The target is a nicotinate-nucleotide adenylyltransferase from Flavobacteriaceae, possibly a single domain of the protein. The site lies mainly on its beta strands, with contributions from loops and a helix.

Target sequence: MVAFVVQLYAQDPIQLPEITVVAKNYKYLNQTDSKDATLPVKLLQQKVANYDVKSQDFYSENYDYYTVSFYIPEGKVFAEYDSEGNIIRTIERYKDIALPKEITSAILKRFPKWTITKDIYLIRYNEKDGSKMKYKIALENGMERLKVKLDGAGNFL

The binder is a nanobody of 125 residues, numbered sequentially along the chain and not by an antibody scheme.

Starting sequence: EVQLVESGGGLVQPGGSLRLSCAASGVTFSDYIMGWFRQAPGKGREFVATHLKIFGEGRTNYADSVKGRFTISRDNAGNSVYLQMNSLRAEDTAVYYCLFGVPVDADLGPPNNYWGQGTQVTVSS

Folding the sequences together gives this model.
Amino acid sequence: MVAFVVQLYAQDPIQLPEITVVAKNYKYLNQTDSKDATLPVKLLQQKVANYDVKSQDFYSENYDYYTVSFYIPEGKVFAEYDSEGNIIRTIERYKDIALPKEITSAILKRFPKWTITKDIYLIRYNEKDGSKMKYKIALENGMERLKVKLDGAGNFL
Amino acid sequence: EVQLVESGGGLVQPGGSLRLSCAASGVTFSDYIMGWFRQAPGKGREFVATHLKIFGEGRTNYADSVKGRFTISRDNAGNSVYLQMNSLRAEDTAVYYCLFGVPVDADLGPPNNYWGQGTQVTVSS
């Protein structure tokens, strides 16, 4: 009687380094991601977090940090990476993006007859201090023009 | 094409001060980094200090070995950077090179980095 061995070819789960890279820069994503951010901003931030500086032709172990720029039609990110690929700090600037409800509500409450015509969204991130966010908003009412600034929580500055 | 001219090197006693200057010409970029690297004889080039200009604002970084002793600053009107070196030590002896660079574009790859000819700093009794 011939015994049959069950031939299961279990594939090892692919242990792709992308999980490690995402975990390495997860603090940046956690600090800069907003539930209300538009998809292009979120996708750009994910690209920044997943950028593998060590795989680049310009990489050298002799450099202490690397400054990399990222572009989309809506804005720009400058990211500084250490030699291990950790994000040290970033500066992000976006133009004319959809504003969070908290921001638009605060503006409409204080300036009910004014129209938002332009916005600039600024994010500064630092590994030690986390993130700070600012909105610069252009308002118009007929011929009158006003510029206001708010923080990430919607407080006027 | 960006061109860099360094000046201000020389011989100084320990504890002395020097101020290095780097003037950039041919700059067409609004966002860029300038800074200083140094190379002692028989050693590789070492980072000293940088000034990153982003969105009209400046940021500085320093090597740990020079923090509190060296200060990098930028010309308000031009494309020049300065390195004020105080409390100089023998280990600061090196050729100091000015760097001009733009951030690497993640999609397009690195732009050219530009280096000055170097200026000698010698700290000796």

All structures here are computed, and every change in binding reflects how a structure prediction model judges the interface, not a measurement. Each variant is made from the running best and compared with it, beginning with the starting nanobody, which the model cannot place reliably on the target.

Is Val104Tyr, in the binder's CDR3, deleterious to binding of the target?

Prediction: Yes, it is deleterious. The mutation exchanges a small branched side chain for a large aromatic one. The nanobody has no dependable placement with either residue, so there are no contacts to explain the decline. The starting design remains the running best.

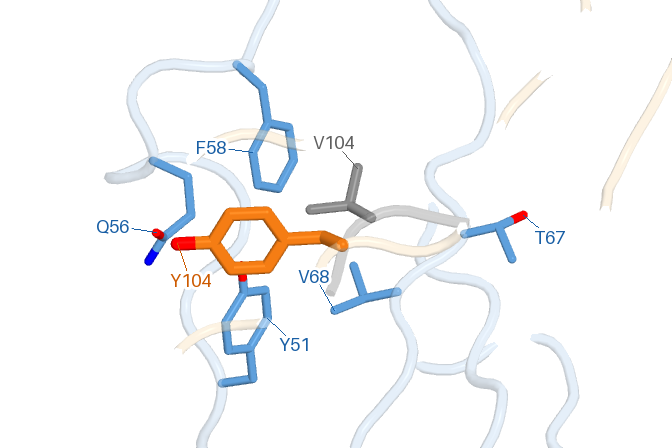
Val104Tyr is shown with target Tyr51, Gln56, Phe58, Thr67 and Val68, with the old side chain in gray, the new one in orange and target residues in blue. Dashes in these pictures mark polar contacts in a single prediction; the text goes by what most predictions agree on, which may be fewer bonds.

Does the Thr50Trp variant, altered in CDR2, lose affinity for the target?

Prediction: No, it gains affinity in the model. The nanobody now adopts a defined position on the target, yet its Trp50 makes no consistent contact there. The bulky indole may act indirectly by shaping the neighboring loops, though the contacts do not establish this. Thr50Trp is carried forward.

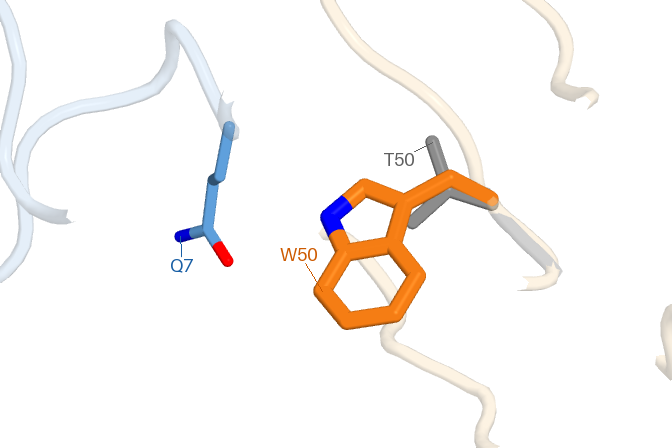
Thr50Trp is shown with target Gln7, with the previous binder laid onto the new pose.

Does Asn112Phe, in CDR3, cost us anything in binding to the target?

Prediction: Yes, a great deal of modelled binding is lost. Binder Asn112 has no regular partner on the target, but with phenylalanine in its place the model is no longer sure where the nanobody sits. No direct contact accounts for this; perhaps the small polar residue supports the loop's conformation. Asn112 stays.

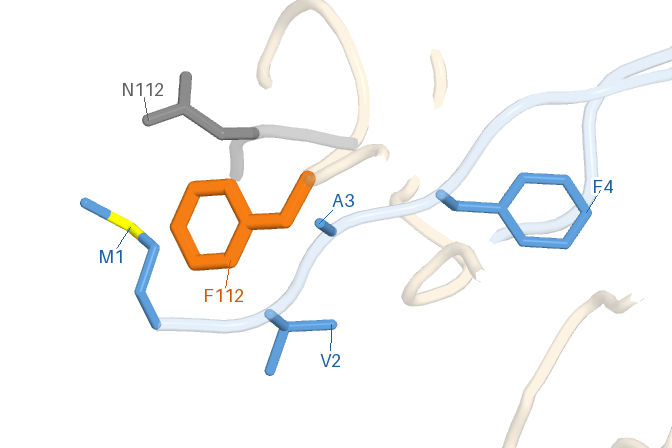
Asn112Phe is laid onto the earlier design's pose, with target Met1, Val2, Ala3 and Phe4.

Does Pro103Gly, in CDR3, compromise binding relative to the running best?

Prediction: Yes, it compromises it severely. Binder Pro103 rests against target Thr67 and Phe78, whereas the glycine variant has no reliable binding mode. Proline offers a nonpolar ring and restrains the backbone, and glycine does neither, so lost packing and added flexibility are both plausible causes. The mutation is dropped.

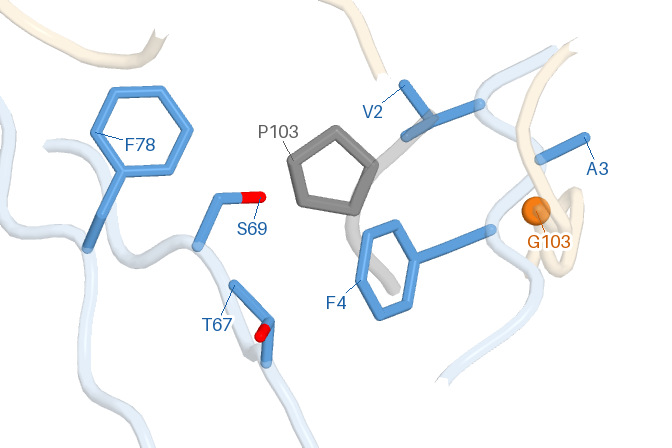
Pro103Gly is laid onto the earlier design's pose, with target residues including Thr67, Ser69 and Phe78.

True or false: with Asp105His in CDR3, the binder no longer binds the target as well as the running best.

Prediction: False; it is expected to bind better. Both the aspartate and the histidine lie against target Tyr71. The partner is unchanged, so the likely gain is in chemistry: a largely neutral aromatic ring can suit a tyrosine better than a carboxylate that prefers to stay hydrated. His105 joins Trp50 in the running best.

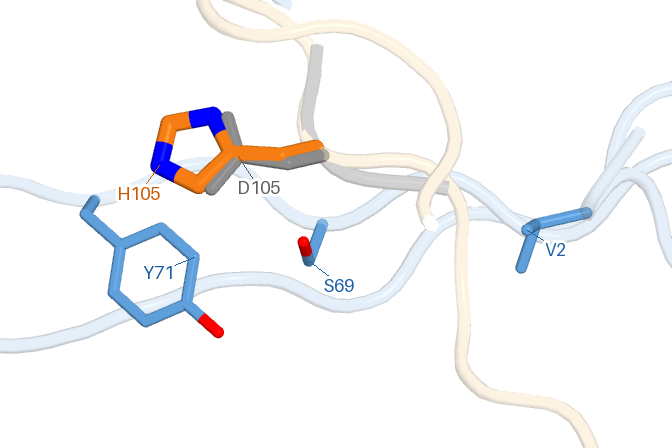
Asp105His is shown with target Val2, Ser69 and Tyr71.

Is Phe55Tyr/Val102Ile/Asn113Ile, spanning CDR2 and CDR3, deleterious to binding of the target?

Prediction: Yes, it is strongly deleterious. In the running best, Phe55 of CDR2 touches target Lys76, Phe78, Ile91 and Arg93, while Val102 and Asn113 of CDR3 have no persistent target partners. The variant cannot be placed with any certainty. Because the mutations arrive together, none can be singled out as the cause, and all are discarded.

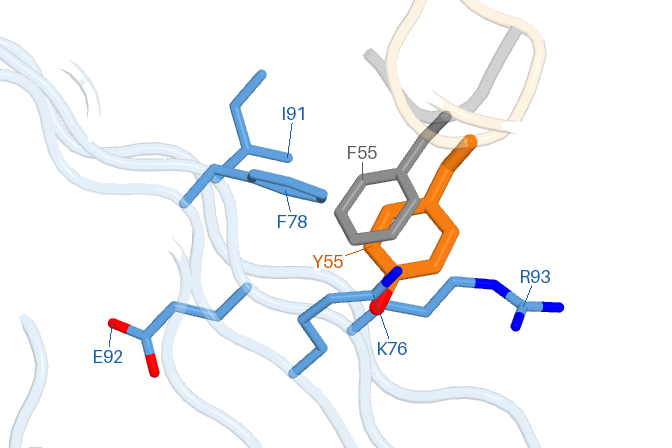
Phe55Tyr is shown with target Lys76, Phe78, Ile91, Glu92 and Arg93.

Does the Asp107Leu variant, altered in CDR3, lose affinity for the target?

Prediction: Yes, predicted affinity falls sharply. Binder Asp107 forms a salt bridge with Lys47 on a target helix. Leucine is of broadly similar shape but has no charge to pair with the lysine, and the complex becomes ill defined. This suggests that the salt bridge helps anchor CDR3. Asp107 is retained.

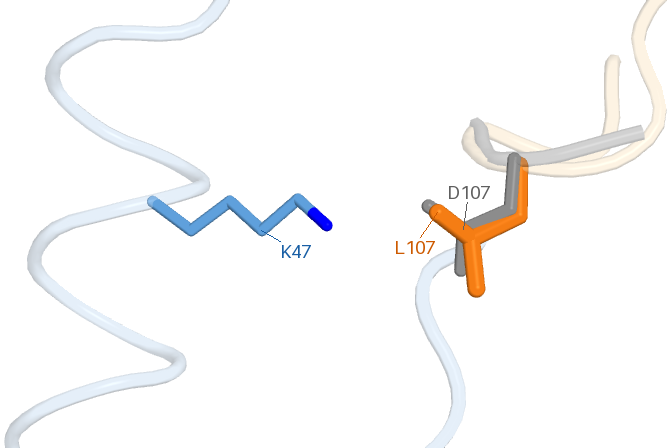
Asp107Leu is shown with target Lys47.

Does Leu52Tyr, in CDR2, cost us anything in binding to the target?

Prediction: Yes, the computed loss is large. Binder Leu52 makes no lasting target contact, and the tyrosine adds a hydrogen bond to target Arg89. However, the nanobody shifts, parting its Asp31 from target Phe78 and its Ile54 from target Ile91. The new bond apparently cannot repay the packing lost in accommodating the larger ring. Leu52 stays.

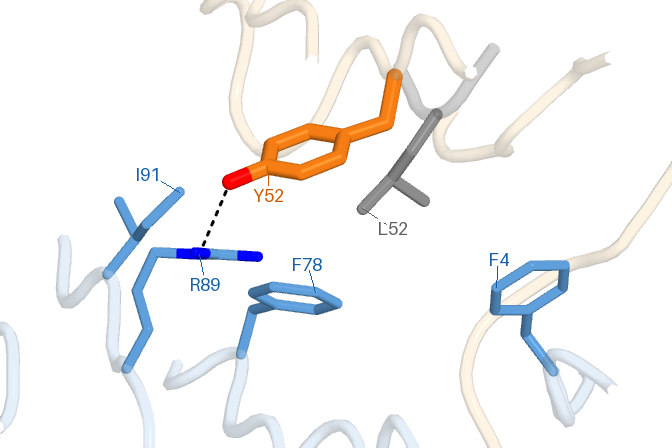
Leu52Tyr is shown with target Phe4, Phe78, Arg89 and Ile91.

Does Pro111Ile, in CDR3, compromise binding relative to the running best?

Prediction: No, it is an improvement. Neither residue engages the target consistently, so the contacts leave the gain unexplained. Releasing proline's backbone restraint may let the loop settle more favorably. Ile111 is carried forward with Trp50 and His105.

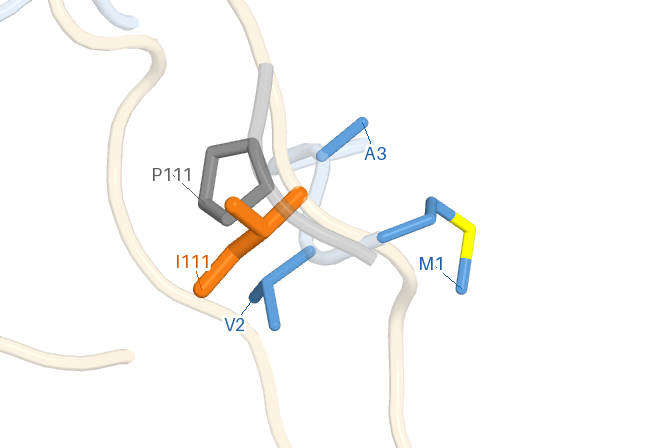
Pro111Ile is shown with target Met1, Val2 and Ala3.

True or false: with Phe55Gln in CDR2, the binder no longer binds the target as well as the running best.

Prediction: False; it is modelled to bind about as well. In this running best, binder Phe55 lies against target Lys76, Ile91 and Arg93. With glutamine the nanobody moves, the new side chain meets target Phe78 and Ile91, and binder Asp31 loses its salt bridge to target Lys76. The rearranged interface seems to be a roughly even trade, and with no gain the running best keeps Phe55.

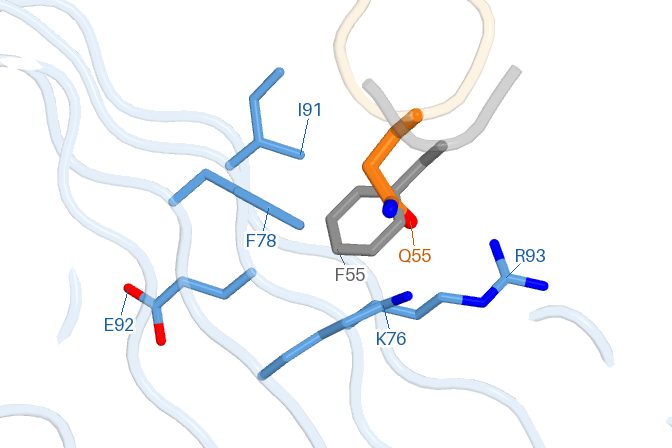
Phe55Gln is shown with target Lys76, Phe78, Ile91, Glu92 and Arg93.

Is Ile33Gln, in CDR1, deleterious to binding of the target?

Prediction: Yes, it is deleterious. Binder Ile33 makes a nonpolar contact with target Phe4. Glutamine finds no stable partner, and the nanobody changes position. A polar amide is probably a poor substitute for a hydrocarbon side chain beside that ring. Ile33 is retained.

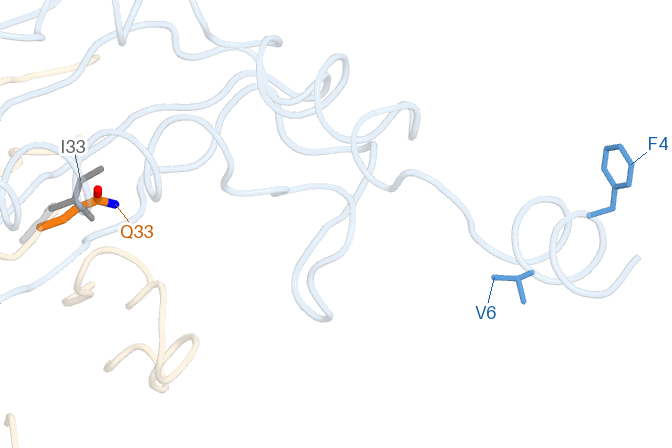
Ile33Gln is shown with target Phe4 and Val6.

Does the Arg59Trp variant, altered in CDR2, lose affinity for the target?

Prediction: No, it gains predicted affinity. Binder Arg59 has mixed surroundings: it forms a salt bridge with target Glu80 but also presses against the like-charged target Arg89. Tryptophan gives up the bridge and spreads over target Phe78, Ala79, Arg89, Thr90 and Ile91. As the nanobody adjusts, its Asn61 gains a hydrogen bond to target Arg89 and its Pro103 reaches target Val68. Broader packing and relief from repulsion probably outweigh the lost charge pair. Trp59 enters the running best.

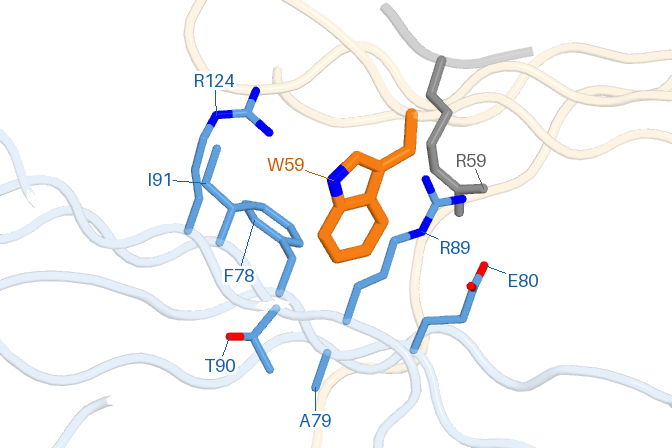
Arg59Trp is shown with target Phe78, Ala79, Glu80, Arg89, Thr90, Ile91 and Arg124.

Does Ala106Lys, in CDR3, cost us anything in binding to the target?

Prediction: Yes, modelled binding drops steeply. Binder Ala106 nestles against target Tyr51 and Phe70, and its backbone hydrogen bonds to that of target Ser69. With lysine, the model finds no convincing arrangement of the complex. A long charged chain probably cannot fit where the methyl group sits, and may pull the backbones apart as well. Ala106 stays.

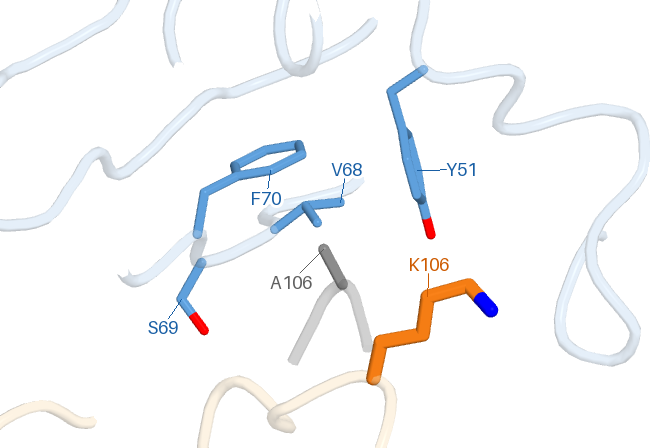
Ala106Lys is laid onto the earlier design's pose, with target Tyr51, Val68, Ser69 and Phe70.

Does Phe55Gln compromise binding relative to the running best, now that CDR2 carries Trp59?

Prediction: Yes, this time it compromises it. Binder Phe55 now contacts target Lys76, Phe78, Ile91, Glu92 and Arg93. In a shifted complex, glutamine keeps Lys76 and Arg93 and hydrogen bonds to the latter, but loses the rest, including the hydrophobic Phe78 and Ile91. The ring seems to contribute more in this setting, a reminder that a neutral result need not transfer between backgrounds. Phe55 is kept.

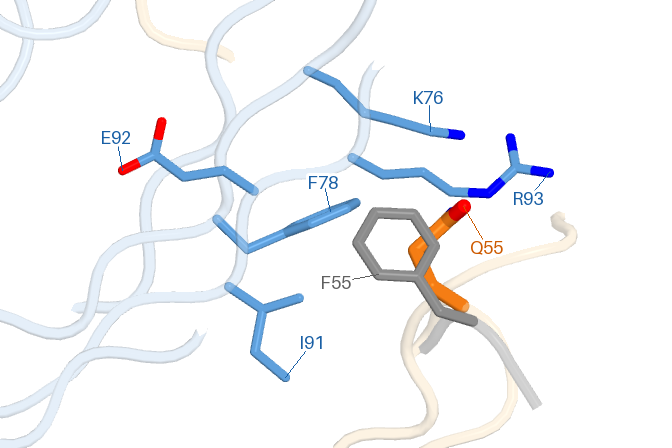
Phe55Gln is shown beside target Lys76, Phe78, Ile91, Glu92 and Arg93.

True or false: with Trp50Thr/Ile54Val/Val104Ile, spanning CDR2 and CDR3, the binder no longer binds the target as well as the running best.

Prediction: False; it is expected to bind better. Binder Trp50 only grazes target Thr67 and Glu80, whereas the restored threonine hydrogen bonds to target Tyr65. Binder Val54 preserves the packing against target Phe78 and Ile91. Binder Ile104, like the valine before it, touches target Phe58 and Val68 and pairs with the backbone of target Thr67 and Ser69. Elsewhere, binder Glu57 gains contact with target Arg124, while binder Pro103 leaves target Val68.

No single mutation can take the credit, and all three are carried forward. The tryptophan that helps the starting design is evidently dispensable in this combination.

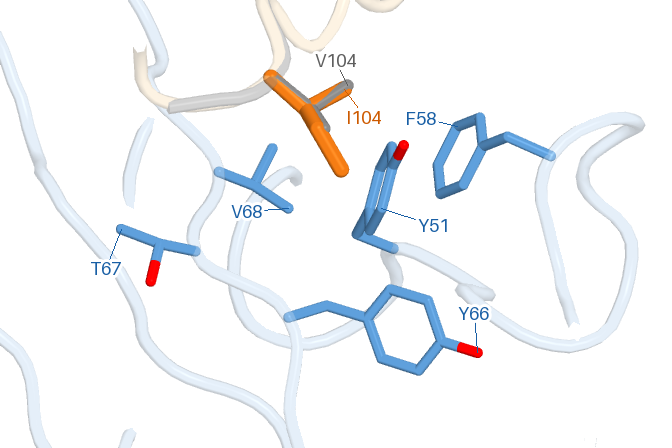
Val104Ile is shown with target Tyr51, Phe58, Tyr66, Thr67 and Val68.

Is Pro110Leu, in CDR3, deleterious to binding of the target?

Prediction: Yes, it is deleterious. Binder Pro110 leans on Phe58 in a target loop, and leucine fails to maintain that contact. Since both side chains are nonpolar, proline's compact shape or the bend it imposes is probably what matters. Pro110 is retained.

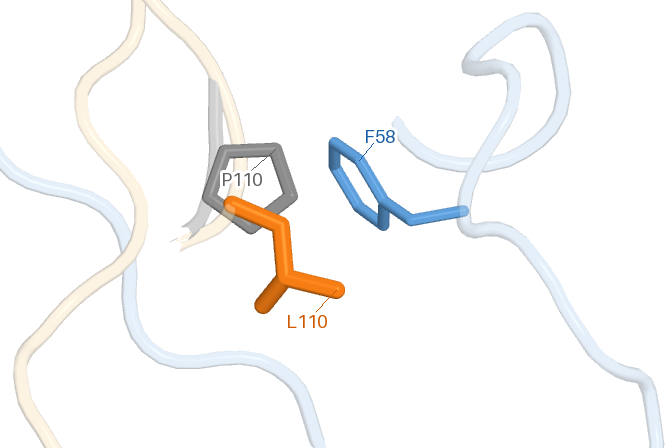
Pro110Leu is shown with target Phe58.

Does the Asp31Leu/Ile104Met/Pro110Ile variant, altered in CDR1 and CDR3, lose affinity for the target?

Prediction: Yes, computed affinity is much lower. Binder Leu31 still touches target Phe78 but cannot reproduce the aspartate's salt bridge to target Lys76. Binder Met104 keeps the backbone hydrogen bonds and the contact with target Phe58 but loses target Val68. Binder Ile110 gives up proline's contact with target Phe58. The nanobody shifts, bringing its Ile33 against target Thr67. The loss at position 110 echoes Pro110Leu, but each mutation removes something and their shares cannot be separated. None is kept.

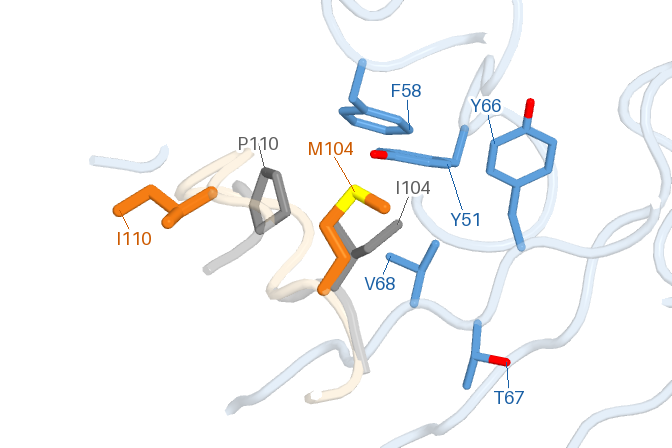
Ile104Met and Pro110Ile are shown with target Tyr51, Phe58, Tyr66, Thr67 and Val68.

The best design overall is therefore the one produced by Trp50Thr/Ile54Val/Val104Ile. With position 50 back to threonine, it differs from the start by Ile54Val/Arg59Trp/Val104Ile/Asp105His/Pro111Ile. It is predicted to bind far better than the starting nanobody, and its interface is modelled with confidence.

Final sequence: EVQLVESGGGLVQPGGSLRLSCAASGVTFSDYIMGWFRQAPGKGREFVATHLKVFGEGWTNYADSVKGRFTISRDNAGNSVYLQMNSLRAEDTAVYYCLFGVPIHADLGPINNYWGQGTQVTVSS

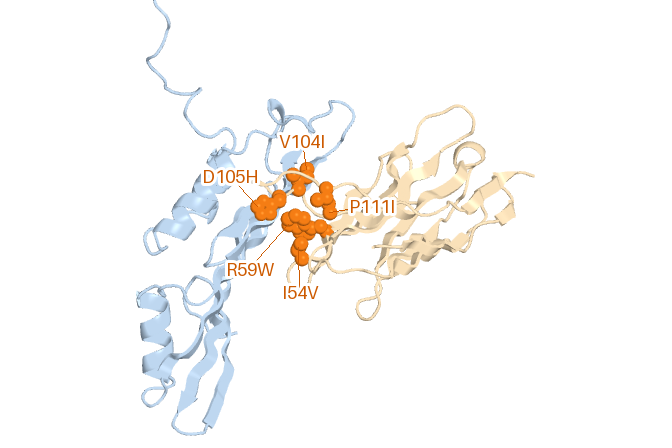
The whole final complex is shown with the target in pale blue, the binder in pale orange and the side chains that differ from the start as orange spheres.

Against this target, the predictions favor a CDR3 that pairs its backbone, at positions 104 and 106, with the target strand bearing Thr67 and Ser69. The binder does best with a branched aliphatic residue at 104 against target Phe58 and Val68, histidine at 105 beside target Tyr71, a small residue at 106 against target Tyr51 and Phe70, and an acid at 107 for target Lys47. Prolines are preferred at binder positions 103 and 110, where they touch the target, while isoleucine is preferred at 111.

They also favor a hydrophobic CDR2 surface over target Phe78 and Ile91, made of an aliphatic residue at 54, phenylalanine at 55 and tryptophan at 59. Polar contacts complete the modelled interface, although their individual worth is not isolated: binder Asp31 pairs with target Lys76, binder Glu57 with target Arg124, and binder Thr50 with target Tyr65. In the binder's framework, Phe47 and Asn61 also meet target Tyr65, with hydrogen bonds from Asn61 to target Glu80 and from the Thr60 backbone to target Arg89.

In the binder, the predictions argue against a positive charge at 59 beside target Arg89, a long charged residue at 106, loss of the acid at 107, and glutamine at 33 or, once Trp59 is present, at 55. They also disfavor the aromatic replacements tried at 52, 104 and 112, even though the residues at 52 and 112 have no consistent target contact to lose.